# Changes to a minibinder against a DUF4369 domain-containing protein

The target is a DUF4369 domain-containing protein from a Weeksellaceae bacterium.

Target sequence: MLKQLYIFLFSMALFTASAQKMEADGFILSISDVKSEKYKTEFFGRVQNITEHTGTYRIQKGGRQIATQKFTLMNMDGSPTLNFRTAQDTGNTLSYQPETKTFDFAGENHKARNTSNTENLILSGLLVYAKYLENNGE

Starting binder sequence: MSEEARALKEFIKNSIPESEKAAHDSLLDKIAADPSHLDNLDDEQMSIVSTLVPGLIMYRRKKNQ

The predicted pose of the binder on its target:
Amino acid sequence: MLKQLYIFLFSMALFTASAQKMEADGFILSISDVKSEKYKTEFFGRVQNITEHTGTYRIQKGGRQIATQKFTLMNMDGSPTLNFRTAQDTGNTLSYQPETKTFDFAGENHKARNTSNTENLILSGLLVYAKYLENNGE
Amino acid sequence: MSEEARALKEFIKNSIPESEKAAHDSLLDKIAADPSHLDNLDDEQMSIVSTLVPGLIMYRRKKNQ
């Protein structure tokens, strides 16, 4: 009984503690505590089906932590939107364009580094956001 | 104009690149006036809606804090 409980809890920790990393352009980027859910929402009286991924992002460079906060990826019919929250409880939204493999962000189009899966798509958007933070002071 | 349409116009103003604001705003107006437009979106319009829907969800979450 107790042995089965520990194995079960260890397995649950693996599911809830999943993490992915990308090292690029001097940054060490990671996401953790990734959870996924599907739900419906109303948009002007029409039901929309959402697949949402949430978790924690971390940006490091030169051994220094630049930022850590929540992220949200919302996917509706294959057109993902990625949001990285800030300390001001606001967010920066990147719209992903699958046809060009680019993010629309801060008035520009940015190439995605790696779009091979959901985690790499999130990390590619995080690289765009990390560069933005570096270029816009901190 | 509904509260949700007003919130999305603010979202467009604050979060959408300048070169794309007109297209987002125009489609929002069409949908607010006649939601049946949601049944026949082309690829560009689907991309716009796929950005607006998360914008509205985030607004609703913030409003409920």
């Amino acid at each position: 009984m107790l042995k089965q409980l520990y194995i079960f809890l260890f397995s649950m920790a693996l599911f809830t503690a999943s993490a992915q990393k990308m090292e690029a352009d001097g940054f060490i980027l990671s996401i953790s505590d990734v959870k996924s859910e599907k739900y419906k929402t109303e948009f002007f009286g029409r039901v929309q089906n959402i697949t949402e991924h949430t978790g924690t992002y971390r940006i490091q460079k030169g051994g220094r932590q630049i930022a850590t906060q929540k992220f949200t990826l919302m996917n509706m019919d294959g057109s993902p939107t990625l949001n990285f929250r800030t300390a001001q409880d606001t967010g920066n939204t990147l719209s992903y364009q699958p046809e060009t493999k680019t993010f629309d962000f801060a008035g520009e189009n940015h190439k995605a580094r790696n779009t091979s899966n959901t985690e790499n798509l999130i990390l590619s958007g995080l690289l765009v956001y990390a560069k933005y933070l570096e270029n816009n002071g901190e | 104009m509904s509260e949700e349409a007003r919130a999305l116009k603010e979202f467009i103003k604050n979060s959408i690149p300048e070169s794309e604001k007109a297209a987002h705003d125009s489609l929002l107006d069409k949908i607010a006036a006649d939601p049946s437009h949601l049944d026949n979106l082309d690829d560009e319009q689907m991309s716009i809606v796929s950005t607006l829907v998360p914008g509205l969800i985030m607004y609703r979450r913030k409003k409920n804090q």

All structures and effects on binding described here come from computation, not from experiment.

## 1. Mutant E20K

E20K is predicted to strengthen binding relative to the starting design. Glu20, in the binder's second helix, only grazes the target's Asp104, and both are negatively charged. Lys20 lies against that aspartate and forms a salt bridge with it, so the gain probably comes from turning a repulsion into an attraction. The change is kept, and this mutant becomes the best design so far.

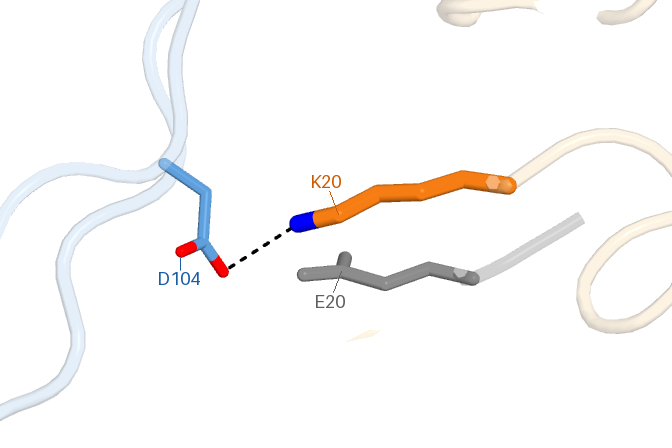
E20K beside the target's Asp104, with the old side chain in gray, the new one in orange and the target in blue. In every panel, a dashed line is a polar contact in that particular model; the text follows the consensus of the predictions, so the two can differ.

## 2. Mutant E4I

The predicted effect of E4I is strongly negative. In the binder's first helix, Glu4 rests against the target's Phe44 and hydrogen-bonds to its backbone. The isoleucine side chain cannot make that bond, which may help anchor the helix to the target loop. The mutant cannot be placed reliably on the target, however, so this explanation is tentative. Glu4 stays.

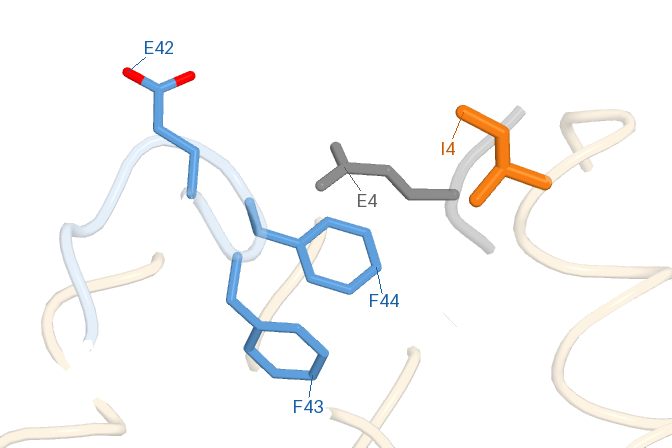
E4I laid onto the earlier design's pose, near target residues Glu42, Phe43 and Phe44.

## 3. Mutant D39Y

D39Y is predicted to weaken binding greatly. Asp39, in the binder's third helix, forms a salt bridge with the target's Arg46, whereas the uncharged tyrosine finds no lasting partner. Elsewhere, binder Glu4 loses its hold on target Phe44, and binder Val49 parts from target Met76. The charge pair seems to help seat this side of the binder, and the aspartate is retained.

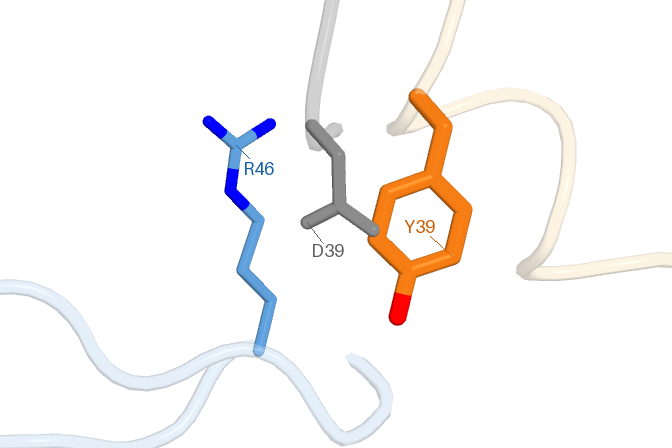
D39Y shown with the target's Arg46.

## 4. Mutant R60K

With R60K, predicted binding is about the same as in the best design so far. Arg60, in the binder's fourth helix, hydrogen-bonds to the target's Thr41 and to the backbone of its Glu42. Lysine keeps the positive charge but only brushes Glu42. The arginine's hydrogen bonds appear to add little, perhaps because water can satisfy the same groups. The change is not carried forward.

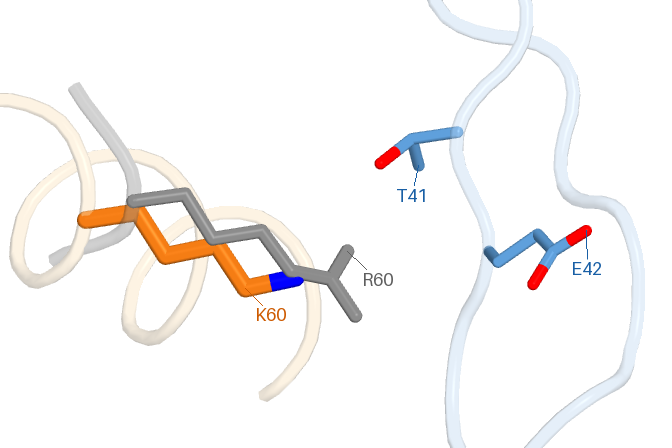
R60K next to Thr41 and Glu42 of the target.

## 5. Mutant R61V

R61V has a negative predicted effect. The binder's Arg61 reaches from the fourth helix to two target strand residues, making a hydrogen bond with Tyr39 and a salt bridge with Glu52. Valine, short and nonpolar, makes no stable contact, and binder Met58 also separates from target Met74. The position likely depends on arginine's reach and charge, so Arg61 remains.

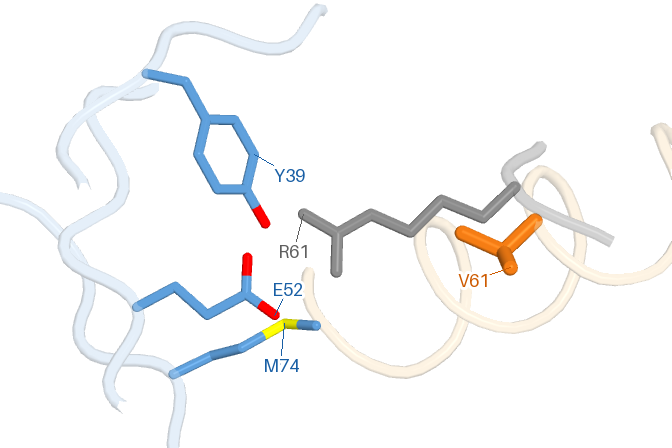
R61V with target residues Tyr39, Glu52 and Met74.

## 6. Mutant S15D

The predicted effect of S15D is positive. Ser15, in the binder's first helix, has no consistent contact with the target. Asp15 hydrogen-bonds to the backbone of target loop residues Gly91 and Asn92 and to the adjoining Thr93, while sitting against Gly91 and Thr93. A carboxylate reaches farther than a serine hydroxyl and can accept several hydrogen bonds, which plausibly suits this loop. S15D joins E20K in the best design so far.

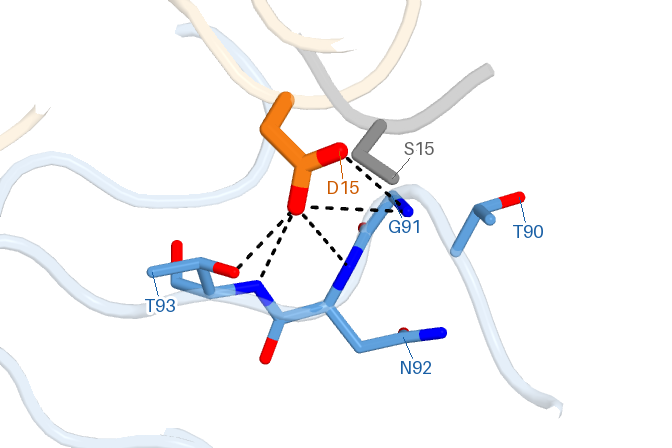
S15D alongside the target's Thr90, Gly91, Asn92 and Thr93.

## 7. Mutant L28W

L28W is predicted to weaken binding by a wide margin. Leu28, in the second helix, is one of several nonpolar binder residues gathered around the target's Phe44. Tryptophan fails to keep that contact. The binder's first helix suffers too, as Glu4 and Ala5 come away from target Phe44 and Leu8 from target Phe43. The indole ring is probably too bulky for this cluster, and the change is dropped.

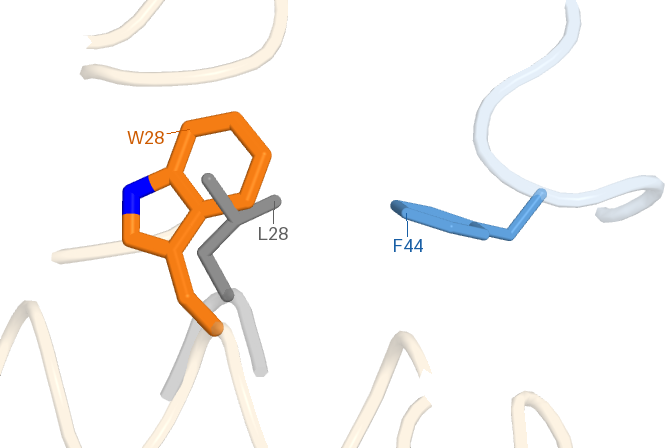
L28W and the target's Phe44.

## 8. Mutant P54F

P54F is predicted to strengthen binding. Pro54, in the binder's fourth helix, touches the target's Met74 and Thr81. Phenylalanine keeps Met74 and, in place of Thr81, spreads over Asn83, Arg85 and Thr93 on the target's strands. Binder Asp15 now forms a salt bridge with target Arg85, and binder Met46 meets target Met76 and Gly78, although binder Val53 and Met58 lose touch with target Gln48 and Met74, respectively.

The broad ring likely covers this surface better. Removing a proline from a helix may also contribute, but this mutant cannot separate the two effects. P54F is carried forward with E20K and S15D.

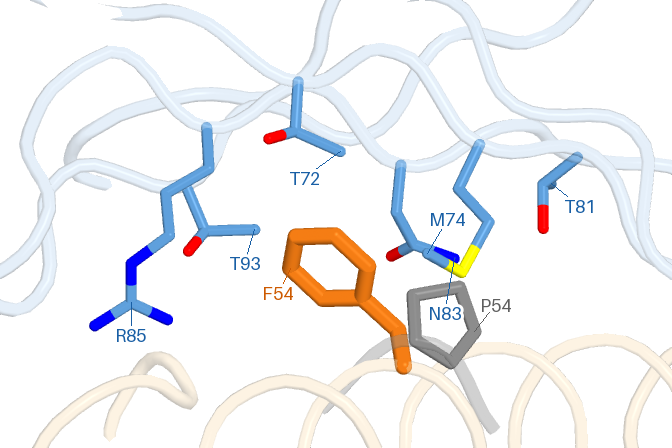
P54F among target residues Met74, Thr81, Asn83, Arg85 and Thr93.

## 9. Mutant I57V

I57V leaves predicted binding essentially unchanged. In the binder's fourth helix, Ile57 lies against the target's Thr41, Ile50 and Met74. Valine, one carbon smaller, reaches only Met74, and a hydrogen bond from binder Ser50 to target Asn83 also disappears. A branched nonpolar side chain on Met74 may be enough here. With no gain from the change, Ile57 stays.

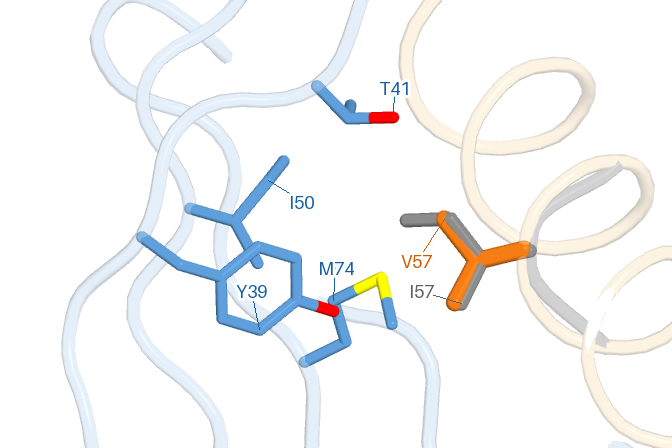
I57V with the target's Tyr39, Thr41, Ile50 and Met74.

## 10. Mutant P35Y

For P35Y, the predicted effect is large and negative. Pro35, in the binder's third helix, sits against the target's Phe44. No dependable arrangement of the complex emerges for the tyrosine mutant, so its contacts are unknown. The larger ring may crowd Phe44, or proline's rigidity may be needed to shape this part of the binder. The proline is kept.

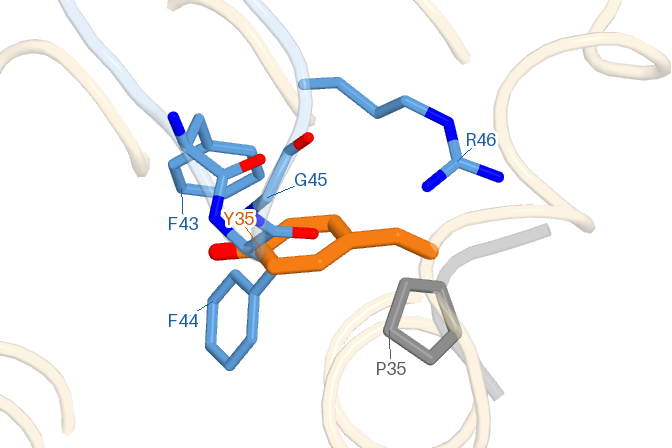
P35Y superimposed on the earlier design's pose, with target residues Phe43, Phe44, Gly45 and Arg46.

## 11. Mutant D15N

D15N is predicted to weaken binding. In the best design so far, binder Asp15 pairs with the target's Arg85, lies against its Gly91 and hydrogen-bonds to its Thr93. Asparagine makes only glancing contact with target Gly91, Asn92 and Thr93. Binder Met46 and Ser47 also leave target Pro80, and Ser47 leaves target Thr81. Since asparagine is nearly the same shape as aspartate, the missing charge is the likeliest cause. The change is discarded.

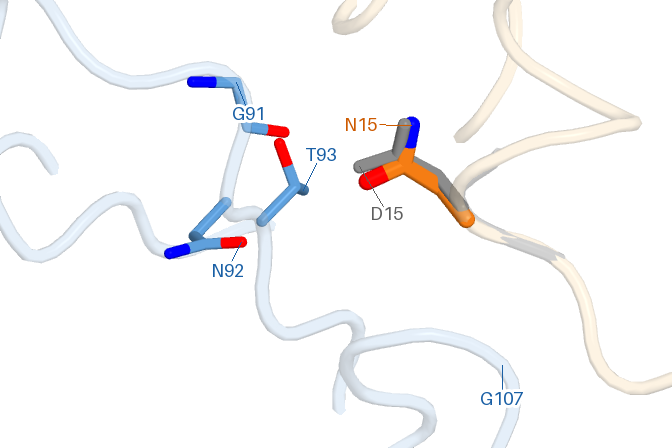
D15N, with the old binder laid onto the new pose, near the target's Gly91, Asn92 and Thr93.

## 12. Mutant D15S

D15S, which restores the starting residue, has a negative predicted effect. Serine gives up the salt bridge to target Arg85 and the hydrogen bond to target Thr93, and merely skims Asn92 and Thr93. Binder Met46 and Ser47 again lose target Pro80, and binder Ser50 loses its hydrogen bond to target Ser79. A short, neutral side chain seems unable to stand in for the carboxylate, so Asp15 remains.

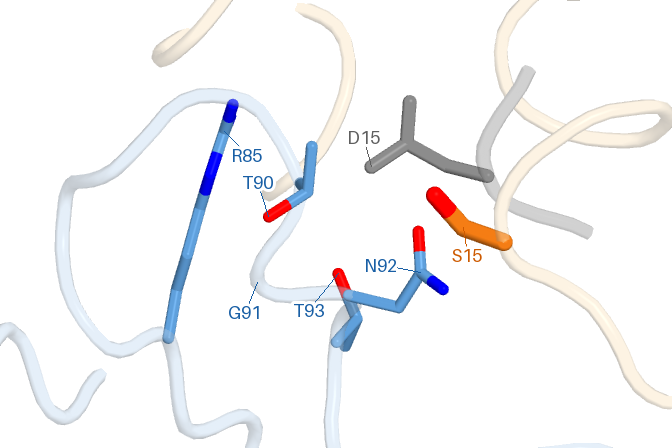
D15S beside target Arg85 and the stretch from Thr90 to Thr93.

## 13. Mutant D15L

Binding is predicted to weaken with D15L. Leucine branches like aspartate, but its side chain can form neither the salt bridge nor the hydrogen bond, and it only brushes the target's Gly91, Asn92 and Thr93. The binder shifts position, and its Met46 leaves target Met76, Gly78 and Pro80. Binder Ser50 gains a hydrogen bond to the backbone of target Ser79, and binder Val53 reaches target Met74, but these evidently do not compensate. The position appears to need charge more than bulk, and Asp15 is retained.

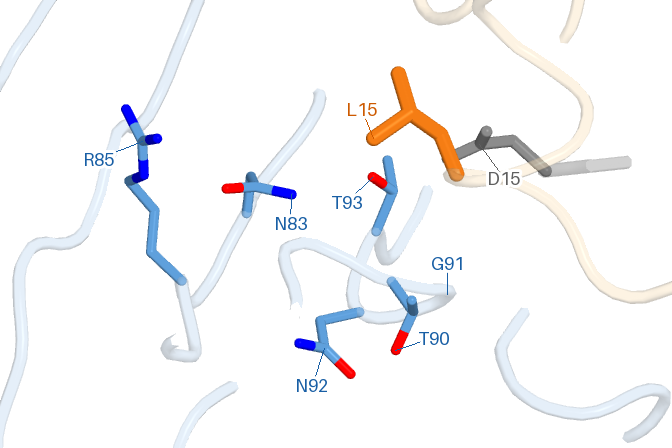
D15L with the target's Asn83, Arg85 and Thr90 through Thr93.

## 14. Mutant F54A

The predicted effect of F54A is negative. Binder Ala54 touches the target's Met74 and Thr81, as proline did, and gives up Asn83, Arg85 and Thr93. Binder Asp15 loses its salt bridge to Arg85, and binder Met46 loses target Met76 and Gly78. New contacts, including a hydrogen bond from binder Ser47 to target Gln97, do not make up the difference. Alanine favors helices, so the result suggests that phenylalanine contributes through its ring, beyond simply replacing proline. Phe54 stays.

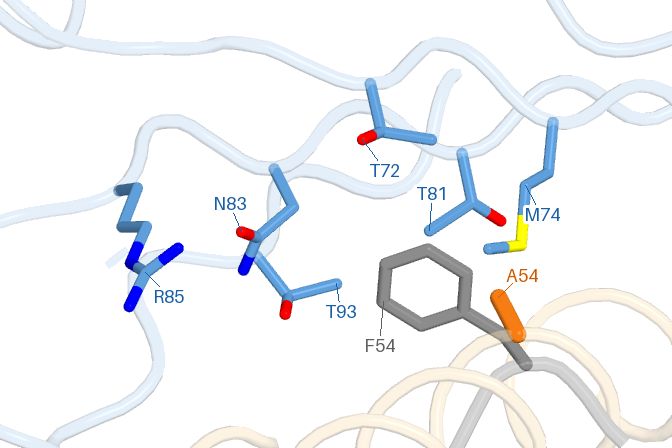
F54A facing target residues Met74, Thr81, Asn83, Arg85 and Thr93.

## 15. Mutant M46L

M46L has a roughly neutral predicted effect. Met46, in the binder's fourth helix, lies along the target's Met76 and loop residues Gly78, Ser79 and Pro80. Leucine stays near the same residues but touches them only lightly. Close contact at this spot apparently matters little, at least while the side chain remains nonpolar. The best design so far keeps Met46.

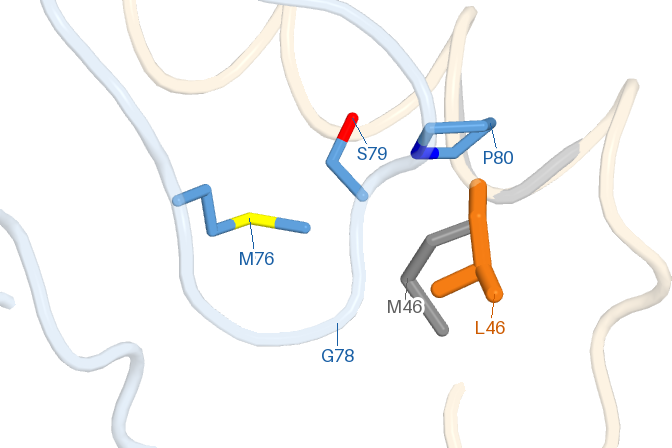
M46L near the target's Met76, Gly78, Ser79 and Pro80.

## 16. Mutant V53Y

V53Y is predicted to weaken binding sharply. Val53, in the binder's fourth helix, fits against the target's Phe43 and Met76. Tyrosine keeps both and also reaches target Thr41 and Gln48, but binder Met46 and Ser47 lose target Pro80, and Ser47 loses target Thr81. The large ring may act as a wedge that lifts part of the helix off that loop, costing more than its added contacts return. The change is not adopted.

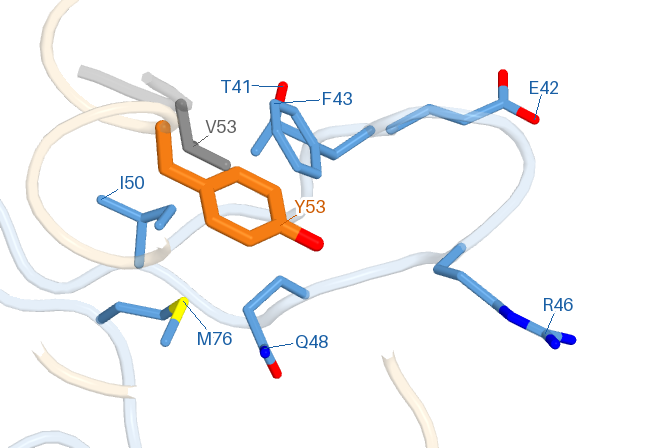
V53Y among target residues including Thr41, Phe43, Gln48 and Met76.

## 17. Mutant F54Y

For F54Y, the predicted effect is negative. The binder's Tyr54 still covers target Met74, Asn83 and Arg85, but no longer contacts Thr93. The added hydroxyl may not fit at that edge of the site, or it may be shielded from water without finding a hydrogen-bond partner. The contacts do not settle which. Phenylalanine is retained.

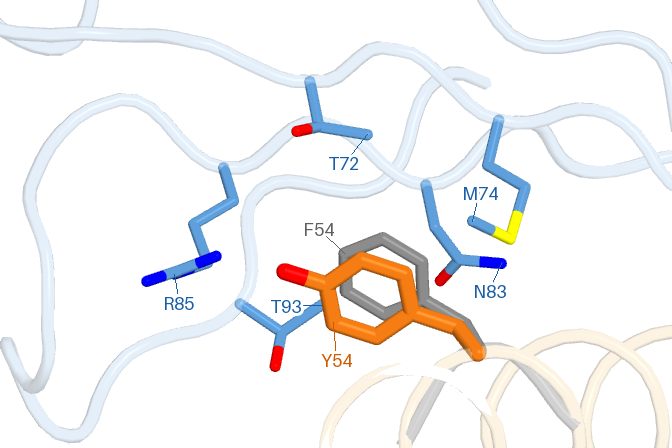
F54Y with the target's Thr72, Met74, Asn83, Arg85 and Thr93.

## 18. Mutant F54H

F54H is predicted to weaken binding. The binder's His54 keeps target Met74 and Asn83 but loses Arg85 and Thr93, and binder Ser47 no longer rests against target Thr81. Histidine's ring is smaller and more polar than phenylalanine's. Taken with proline, alanine and tyrosine, this suggests that the site prefers a broad, wholly nonpolar ring. Phe54 remains.

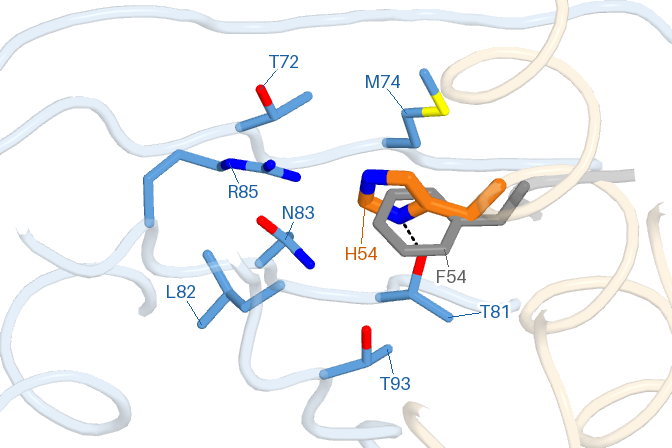
F54H beside target residues including Met74, Thr81, Asn83, Arg85 and Thr93.

## The final design and what the target favors

The best design overall carries S15D, E20K and P54F. It is predicted to bind far more strongly than the starting design, and its interface is modelled with confidence.

Final binder sequence: MSEEARALKEFIKNDIPESKKAAHDSLLDKIAADPSHLDNLDDEQMSIVSTLVFGLIMYRRKKNQ

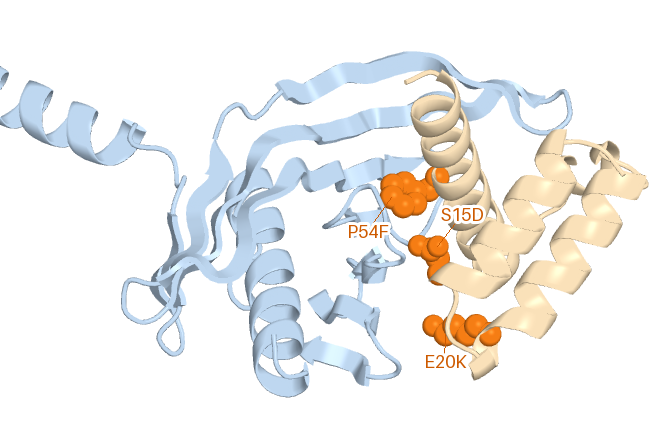
The whole final complex, with the target in pale blue, the binder in pale orange and the side chains that differ from the start as orange spheres.

The predictions favor a closely fitted nonpolar core around the target's Phe43 and Phe44, supplied by binder Leu8, Leu28, Ile31, Ala32, Pro35, Leu38, Val49, Leu52, Val53 and Leu56. Compact side chains suit this core, and large aromatics at binder positions 28, 35 and 53 bring large predicted losses. Binder position 54 has room for a ring, over target Met74, Asn83, Arg85 and Thr93, and there phenylalanine is favored over proline, alanine, tyrosine and histidine.

Around the core, the predictions favor matched charges: binder Asp15 with target Arg85 and the nearby Thr93, binder Lys20 with target Asp104, binder Asp39 with target Arg46, and binder Arg61 with target Glu52 and Tyr39. They also favor keeping binder Glu4 over isoleucine, although it is not among the final model's main contacts. Conservative changes at binder positions 46, 57 and 60 make little predicted difference. The changes to avoid are those that crowd the target's two phenylalanines, remove a paired charge, or make the side chain at position 54 smaller or more polar.